Nanobody variants against an Ignicoccus ArsR family transcriptional regulator

Target sequence: MGTDKTRTWRSRPLAFMIYNLITAKGSVKLSELQESLSYVPPFKDAGISKTELLKALMYLELNGLVHVRRDRSDYIITLLEKAPSQS

Starting nanobody binder (both chains numbered sequentially): QVQLQESGGGLVQAGGSLRLSCAASAAPGIRLNMGWYRQAPGKERAAAAAATFERLSFAADSVKGRFTISRDNAKNTVYLQMNSLKPEDTAVYYCAAADPGDFDSIYWGQGTQVTVSS

In silico complex, binder last:
């Protein structure tokens, strides 16, 4: 019988993929995030623009999940420190 | 299908205050996370402050202590109280809204100019 019933790619939007990468590293620069995503199949051929990355990060920021900070010629993205009590 | 209407921008002297408002016209029951982004000449748009529908709020380090975000959820309206304004705060301020159920989508207002003269 099928072995992948519980997995759907439809539940993995760009913002969610980015959030998972940031949680794995704790903190990341925009340039590092852009490079890391260039190895992921949806973006491997076409890449991902800085504009699309910033949109996804703004979405996460509006939802209270990350903080995006300017750092000279780059951005630093950090998880917001107000994690739930049972993490 | 969210429309944002901003108001409250203008010219103010350094040390002064302004209050921005942004009303969202959305279907009843839509829970929007809302905030303010700003774009100075020659710079990219960056967050000033934002607040979730549950009123979890944050502000950029550069405005912390000077800008206060608040919201009236009955009116789907967010406010940005800007105090102790500096010339560096001069920018176009954009209201932004996100629906947590509509990933990767942000609604933007038209922007309102804030100019802080020294």
């Amino acid at each position: 019988m099928g072995t992948d019933k519980t997995r759907t790619w439809r539940s993995r939007p760009l913002a969610f993929m980015i959030y998972n990468l940031i949680t794995a590293k704790g903190s990341v620069k925009l340039s590092e995030l852009q490079e890391s995503l260039s190895y992921v199949p949806p973006f491997k051929d076409a890449g991902i623009s800085k504009t699309e990355l910033l949109k996804a990060l703004m979405y996460l920021e509006l939802n209270g999940l990350v903080h995006v900070r300017r750092d000279r010629s780059d951005y630093i993205i950090t998880l917001l420190e107000k994690a739930p009590s049972q993490s | 299908q969210v429309q944002l209407q901003e108001s409250g921008g203008g010219l103010v002297q350094a040390g002064g205050s302004l209050r921005l408002s942004c009303a969202a016209s959305a279907a009843p029951g839509i829970r929007l996370n809302m905030g303010w982004y700003r774009q100075a000449p020659g710079k990219e748009r960056a967050a000033a402050a934002a607040a979730t529908f549950e009123r979890l709020s944050f502000a950029a380090d550069s405005v912390k202590g000077r800008f206060t975000i608040s919201r009236d959820n009955a009116k789907n309206t967010v406010y940005l109280q800007m105090n102790s304004l500096k010339p560096e705060d001069t920018a176009v301020y954009y209201c932004a809204a996100a629906d947590p159920g509509d990933f990767d989508s942000i609604y933007w207002g038209q922007g309102t100019q804030v100019t802080v003269s020294s």

All structures were model-generated, and effects on binding were predicted from them rather than measured.

1. F103P altered a CDR3 residue that rested against target P13 and Y59. The prediction was that it may render the binder less potent than the parent, the starting design. No reliable pose emerged. In this background, losing the aromatic ring or restricting the backbone may have unsettled the loop.

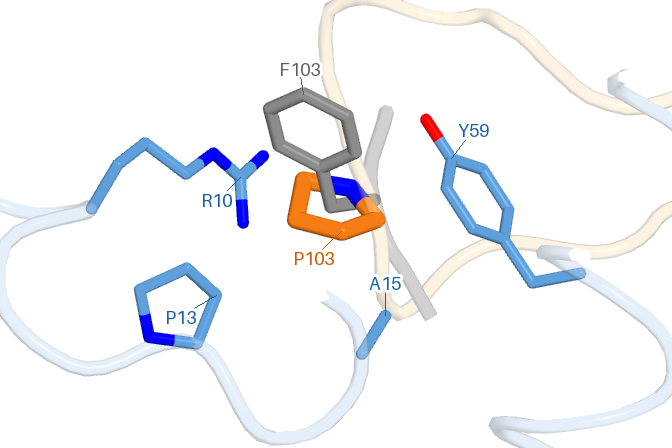
F103P near target P13, A15 and Y59, with the old side chain gray, the new one orange and target residues blue. Here and below, any dashes link polar atoms that lie close in one sampled model; the text counts only contacts that most of the models share.

2. F58Y/A98R changed F58 in CDR2, which lay against target E61, and A98 in CDR3, which touched target Y59 and L62. The variant showed much poorer predicted binding and could not be docked with confidence. A long, charged arginine probably suited the alanine's nonpolar site badly, although the two mutations were not separated.

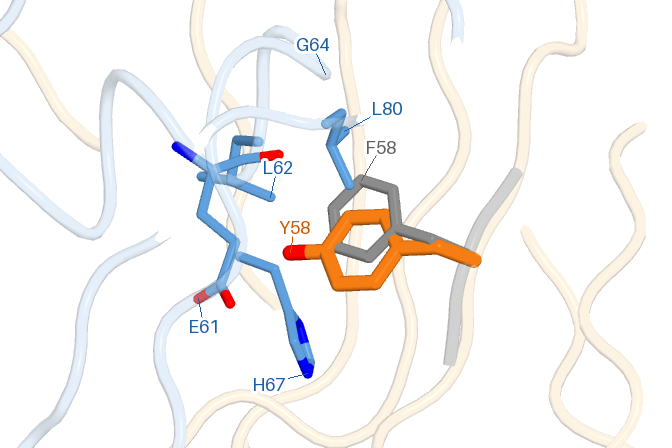
F58Y overlaid on the parent's pose, near target E61, H67 and L80.

3. D102E lengthened a CDR3 side chain that only grazed target Y59. It was judged likely to benefit binding and became the new parent. E102 remained just as peripheral, but binder D104 gained contact with target P13. The extra methylene may have acted indirectly, through the shape of the loop.

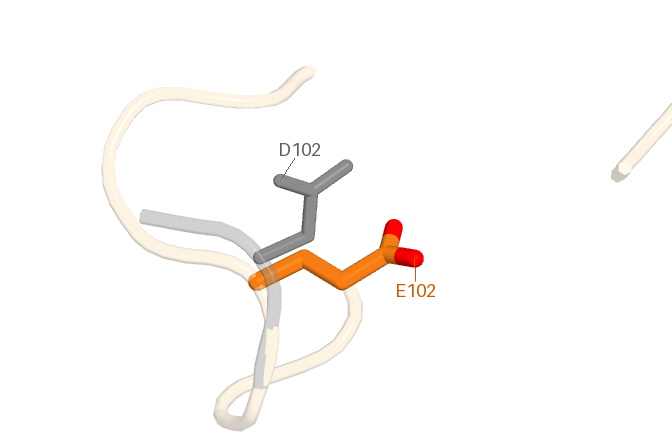
D102E, with no target residue close enough to be drawn.

4. F103L/D104T replaced F103, which touched target P13 and Y59, and D104, which lay against target P13 and L14 and hydrogen-bonded to the backbone of L14 and A15. The pair was expected to lower affinity sharply, and no dependable pose was found. A carboxylate suits exposed backbone NH groups near the start of a helix, so losing it was a plausible cause.

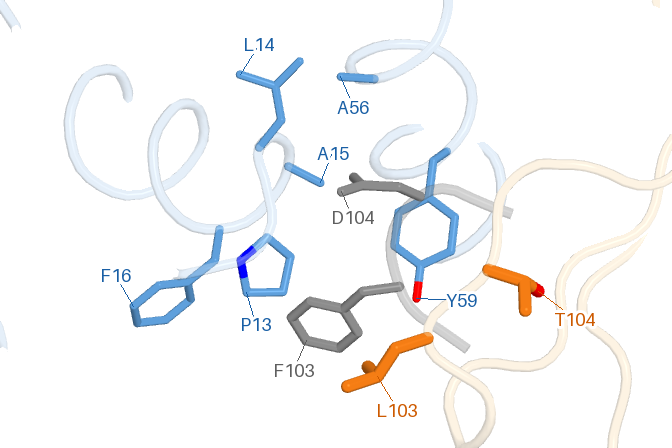
F103L/D104T overlaid on the parent's pose, near target P13, L14, A15 and Y59.

5. M34L/A50V changed a CDR1 and a CDR2 residue that each brushed target L62. With these swapped in, the binder was predicted to bind much like the parent, which was retained. L34 stayed marginal, while V50 met target E61 and L62. Binder N33 also reached target L62, and binder F58 reached target L80, but the added contacts brought no clear benefit.

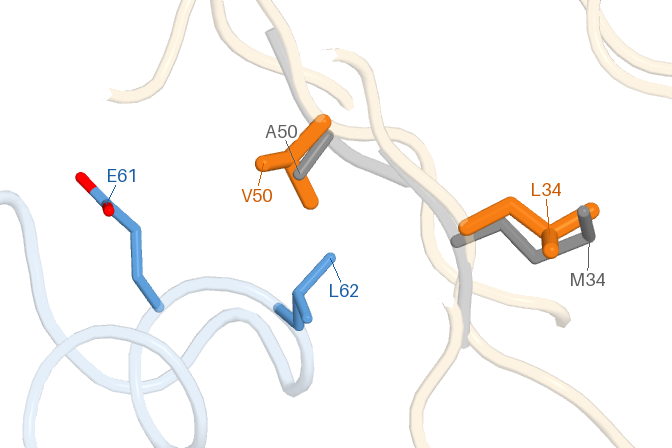
M34L/A50V near target E61 and L62.

6. L56R/F58R put arginines in CDR2, where L56 had skimmed target G64 and F58 had leaned on target E61 and H67. With both present, the binder's hold was predicted to tighten, and the variant became the parent. R56 hydrogen-bonded to the backbone of target G64, while R58 bonded to the backbone of target E61 and lay against L80. Long hydrogen-bond donors seemed suited to the carbonyls around this helix end, though neither mutation could be credited alone.

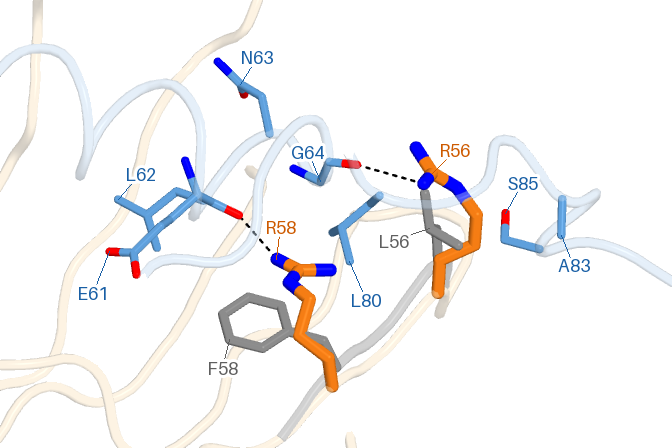
L56R/F58R near target E61, G64 and L80.

7. T52Q/E54Q changed CDR2 residues at the rim: T52 lightly touched target L62, N63 and G64, and E54 grazed target S85. The prediction was that they may leave the binder less potent than the parent. Q52 bonded to the backbone of target L62 and pressed against N63 and G64, while Q54 found no lasting partner. Binder D61 gained a hydrogen bond to target H67, but binder R58 lost its bond to the target E61 backbone, perhaps the costlier change.

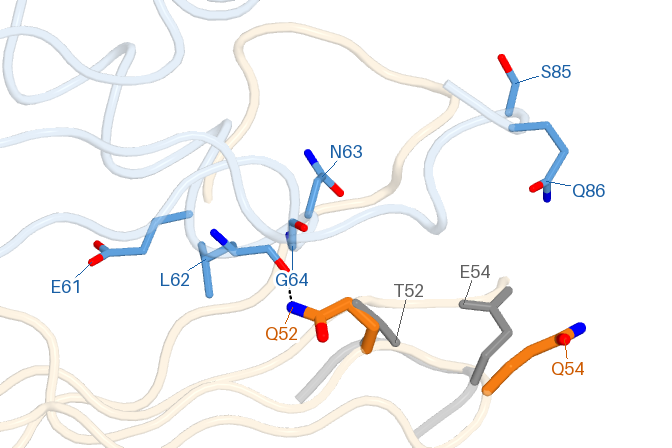
T52Q/E54Q near target L62, N63, G64 and S85.

8. A98S/P100Y altered A98, which sat against target Y59 and L62, and P100, whose backbone hydrogen-bonded to target Y59. The variant showed essentially unchanged predicted binding and was not carried forward. S98 kept target L62 and bonded to N63, while Y100 preserved the backbone bond and also touched target N63. These gains may have been offset as S98 left target Y59 and binder Y37 left target L62.

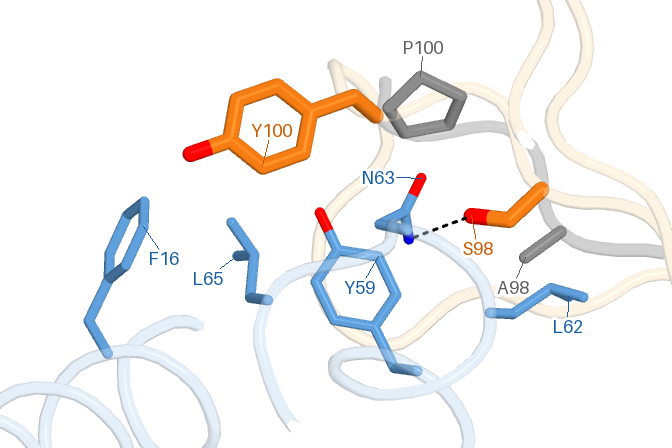
A98S/P100Y near target Y59, L62 and N63.

9. A50F/F103P enlarged A50, which scarcely reached target E61 and L62, and replaced F103, which lay against target P13 and Y59. The pair was judged likely to benefit binding and became the parent. F50 covered target E61 and L62, and P103 rested on target P13 and F16. Since F103P alone had fared worse in variant 1, either F50 filling space beside the helix or the mutations adopted in between may have made the difference.

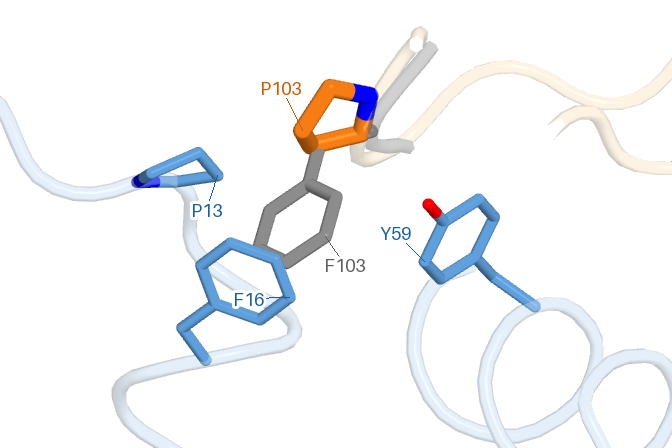
F103P near target P13, F16 and Y59.

10. G35A/E54T changed G35 in CDR1, marginally in contact with target L62, and E54, marginally in contact with target Q86. The pair was expected to lower affinity greatly. A35 pressed on target L62, T54 had no stable contact, and binder R58 gained a salt bridge to target E61. However, binder Y37 lost its hydrogen bond to target E61, and binder D104 left target P13. The new methyl may have displaced a closely fitted helix.

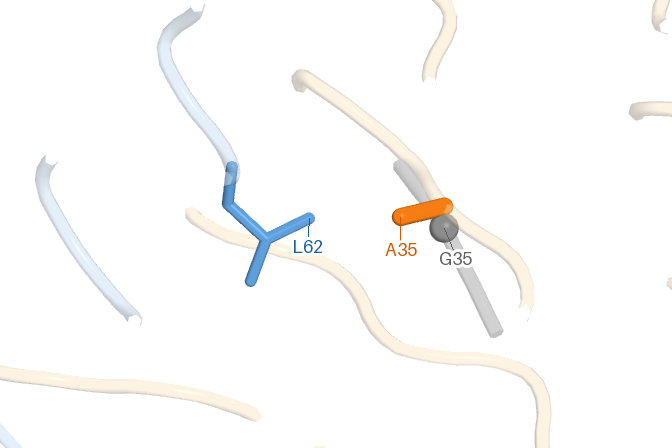
G35A beside target L62.

11. R58A/A98K removed R58, which bonded to the target E61 backbone and touched L80, and enlarged A98, next to target Y59 and L62. With these swapped in, the binder was predicted to be far weaker, and its placement was uncertain. Alanine could not supply the arginine's bond, and lysine probably crowded position 98, as arginine may have done in variant 2.

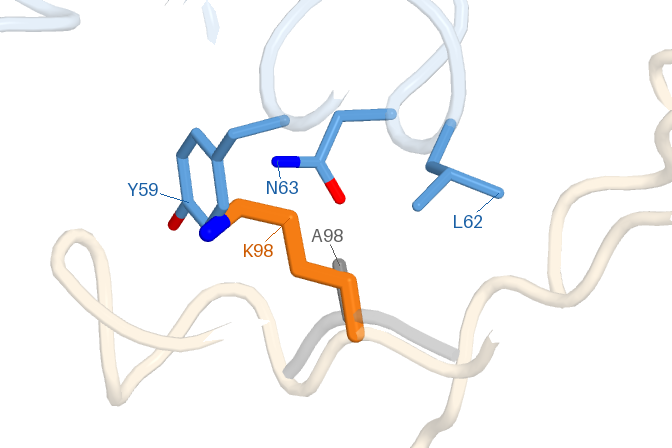
A98K overlaid on the parent's pose, near target Y59, L62 and N63.

12. M34R/F50Y changed M34, at the edge of target L62, and F50, which covered target E61 and L62. With both present, the binder's hold was predicted to loosen. R34 remained peripheral. Y50 kept target E61 and hydrogen-bonded to H67 and the V66 backbone, but no longer lay against L62. The polar bonds may have been a poor exchange for that hydrophobic contact.

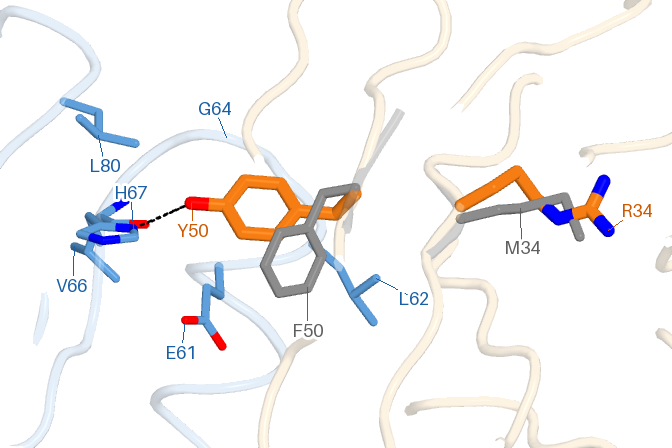
M34R/F50Y near target E61, L62, V66 and H67.

13. F50Y/A98D made two nonpolar residues more polar: F50, against target E61 and L62, and A98, against target Y59 and L62. The prediction was that this may render the binder far less potent than the parent. No trustworthy pose was obtained. The drop exceeded that in variant 12, which also carried Y50, suggesting a cost for burying a carboxylate at position 98.

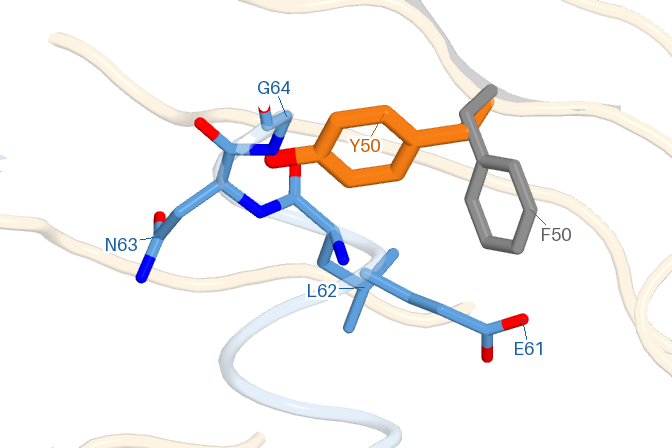
F50Y overlaid on the parent's pose, near target E61, L62 and G64.

14. E102D/I106R reverted E102, which grazed target Y59, and replaced I106, which nestled against target M58, Y59 and L62. The variant showed much poorer predicted binding. D102 stayed peripheral, R106 met target K55 instead of the nonpolar patch, and the pose shifted. Among several rearranged contacts, binder D99 lost its backbone bond to target Y59. The starting design had also carried D102, so exchanging a hydrophobic anchor for a charge near a lysine was probably the larger problem.

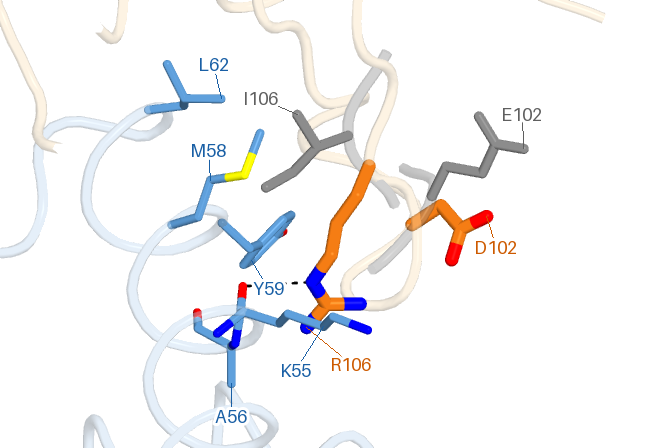
E102D/I106R near target K55, M58, Y59 and L62.

15. N33M/S105R replaced N33 in CDR1, which touched and hydrogen-bonded to target N63, and S105 in CDR3, which brushed target Y59. The pair was judged likely to be strongly detrimental to binding, and no convincing pose resulted. Methionine could not reproduce the amide's hydrogen bond, although the bulk of R105 might also have been responsible.

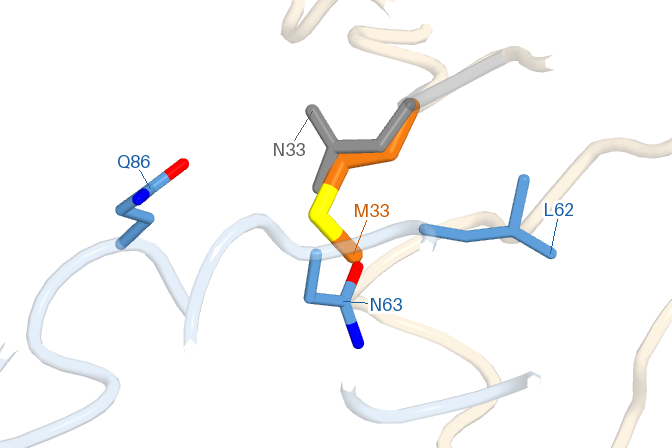
N33M overlaid on the parent's pose, near target L62 and N63.

16. R58K/D99E preserved both charges while changing R58, which bonded to the target E61 backbone and touched L80, and D99, whose backbone bonded to target Y59. The pair was expected to lower affinity substantially. K58 lay against target H67 and L80 without the hydrogen bond, and the backbones of binder E99 and P100 both lost their bonds to target Y59. New contacts from binder F50 and T52 did not compensate, suggesting that side-chain geometry mattered beyond charge.

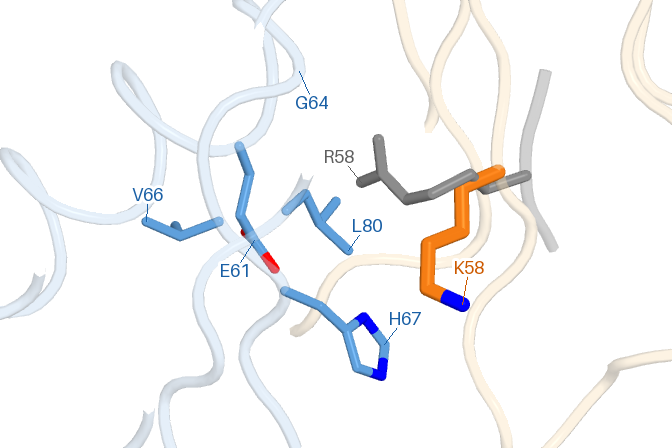
R58K near target E61, H67 and L80.

17. F50Y/D104F changed F50, against target E61 and L62, and D104, which touched target P13 and L14 and bonded to the L14 and A15 backbone. With these swapped in, the binder was predicted to be weaker. Y50 kept only target E61. F104 lay against target R12, A15 and Y59, and its backbone bonded to T8 and Y59. The aspartate's bonds were gone, however, and binder A98 and D99 disengaged from target Y59, which probably outweighed the gains.

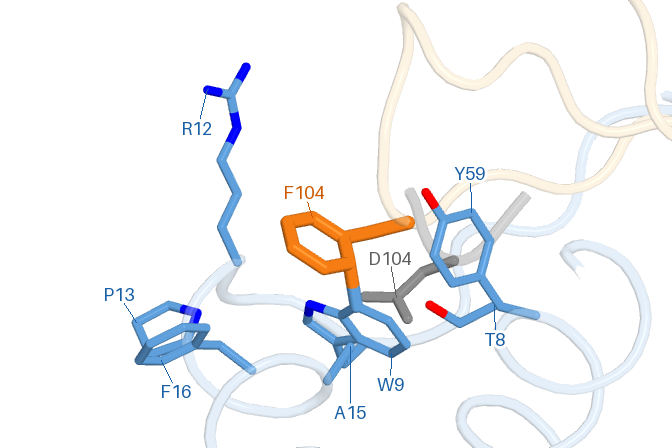
D104F near target T8, R12, A15 and Y59.

18. D104Y changed only the aspartate that touched target P13 and L14 and bonded to the L14 and A15 backbone. With it present, the binder's hold was predicted to loosen. Y104 touched just target A15, binder P103 left target P13 and F16, and binder D99 lost its bond to target Y59. This single mutation supported the idea that the aspartate helped position the whole loop.

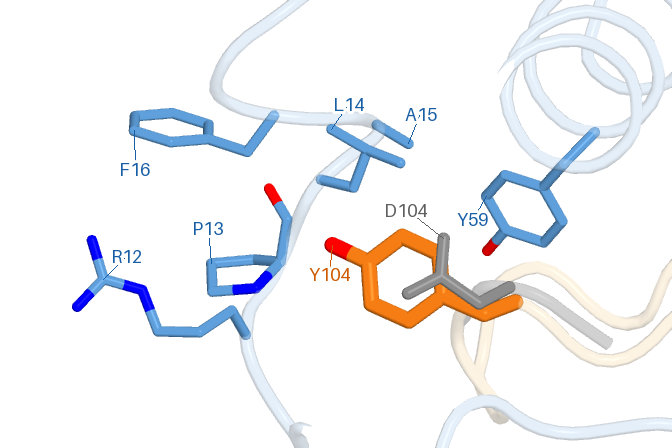
D104Y near target P13, L14, A15 and F16, with the parent overlaid on the variant's pose.

The best design was variant 9, carrying A50F/L56R/F58R/D102E/F103P. It was predicted to bind far better than the starting design, with moderate confidence in the modelled interface.

Final sequence: QVQLQESGGGLVQAGGSLRLSCAASAAPGIRLNMGWYRQAPGKERAAAAFATFERRSRAADSVKGRFTISRDNAKNTVYLQMNSLKPEDTAVYYCAAADPGEPDSIYWGQGTQVTVSS

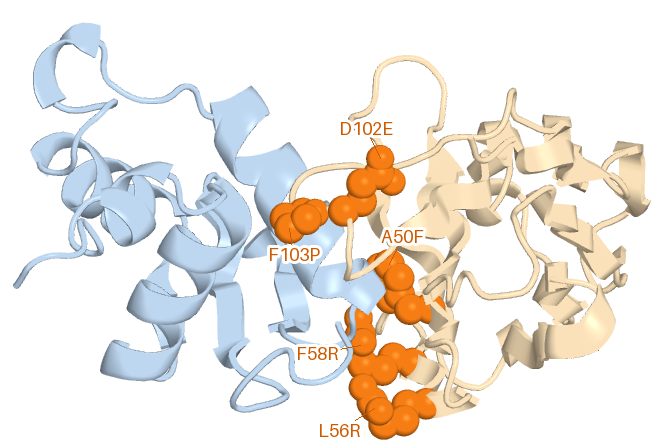
The final complex, with the target pale blue, the binder pale orange and side chains that differ from the start as orange spheres.

For this target, the predictions favored nonpolar cover over the helix bearing M58, Y59 and L62, supplied by binder Y37, F50, A96, A98, I106 and W108. Position 98 appeared to need a small, uncharged side chain, and position 50 did better in variants with phenylalanine than with tyrosine. Binder P103 fitted against target P13 and F16, though proline was favored only alongside other mutations.

Around that core, the predictions favored well-placed hydrogen bonds: binder D104 to the target L14 and A15 backbone, binder R58 to the target E61 backbone, binder N33 and Y37 to target N63 and E61, and the binder 99–100 backbone to target Y59. Glutamate was preferred to aspartate at binder 102, and arginine at 56 was favored together with R58. The changes to avoid were charges at binder 98 or 106, replacement of D104 or R58, and possibly added bulk at G35, although most of these were tested only in pairs. Extra contacts did not improve predicted binding when they displaced these anchors.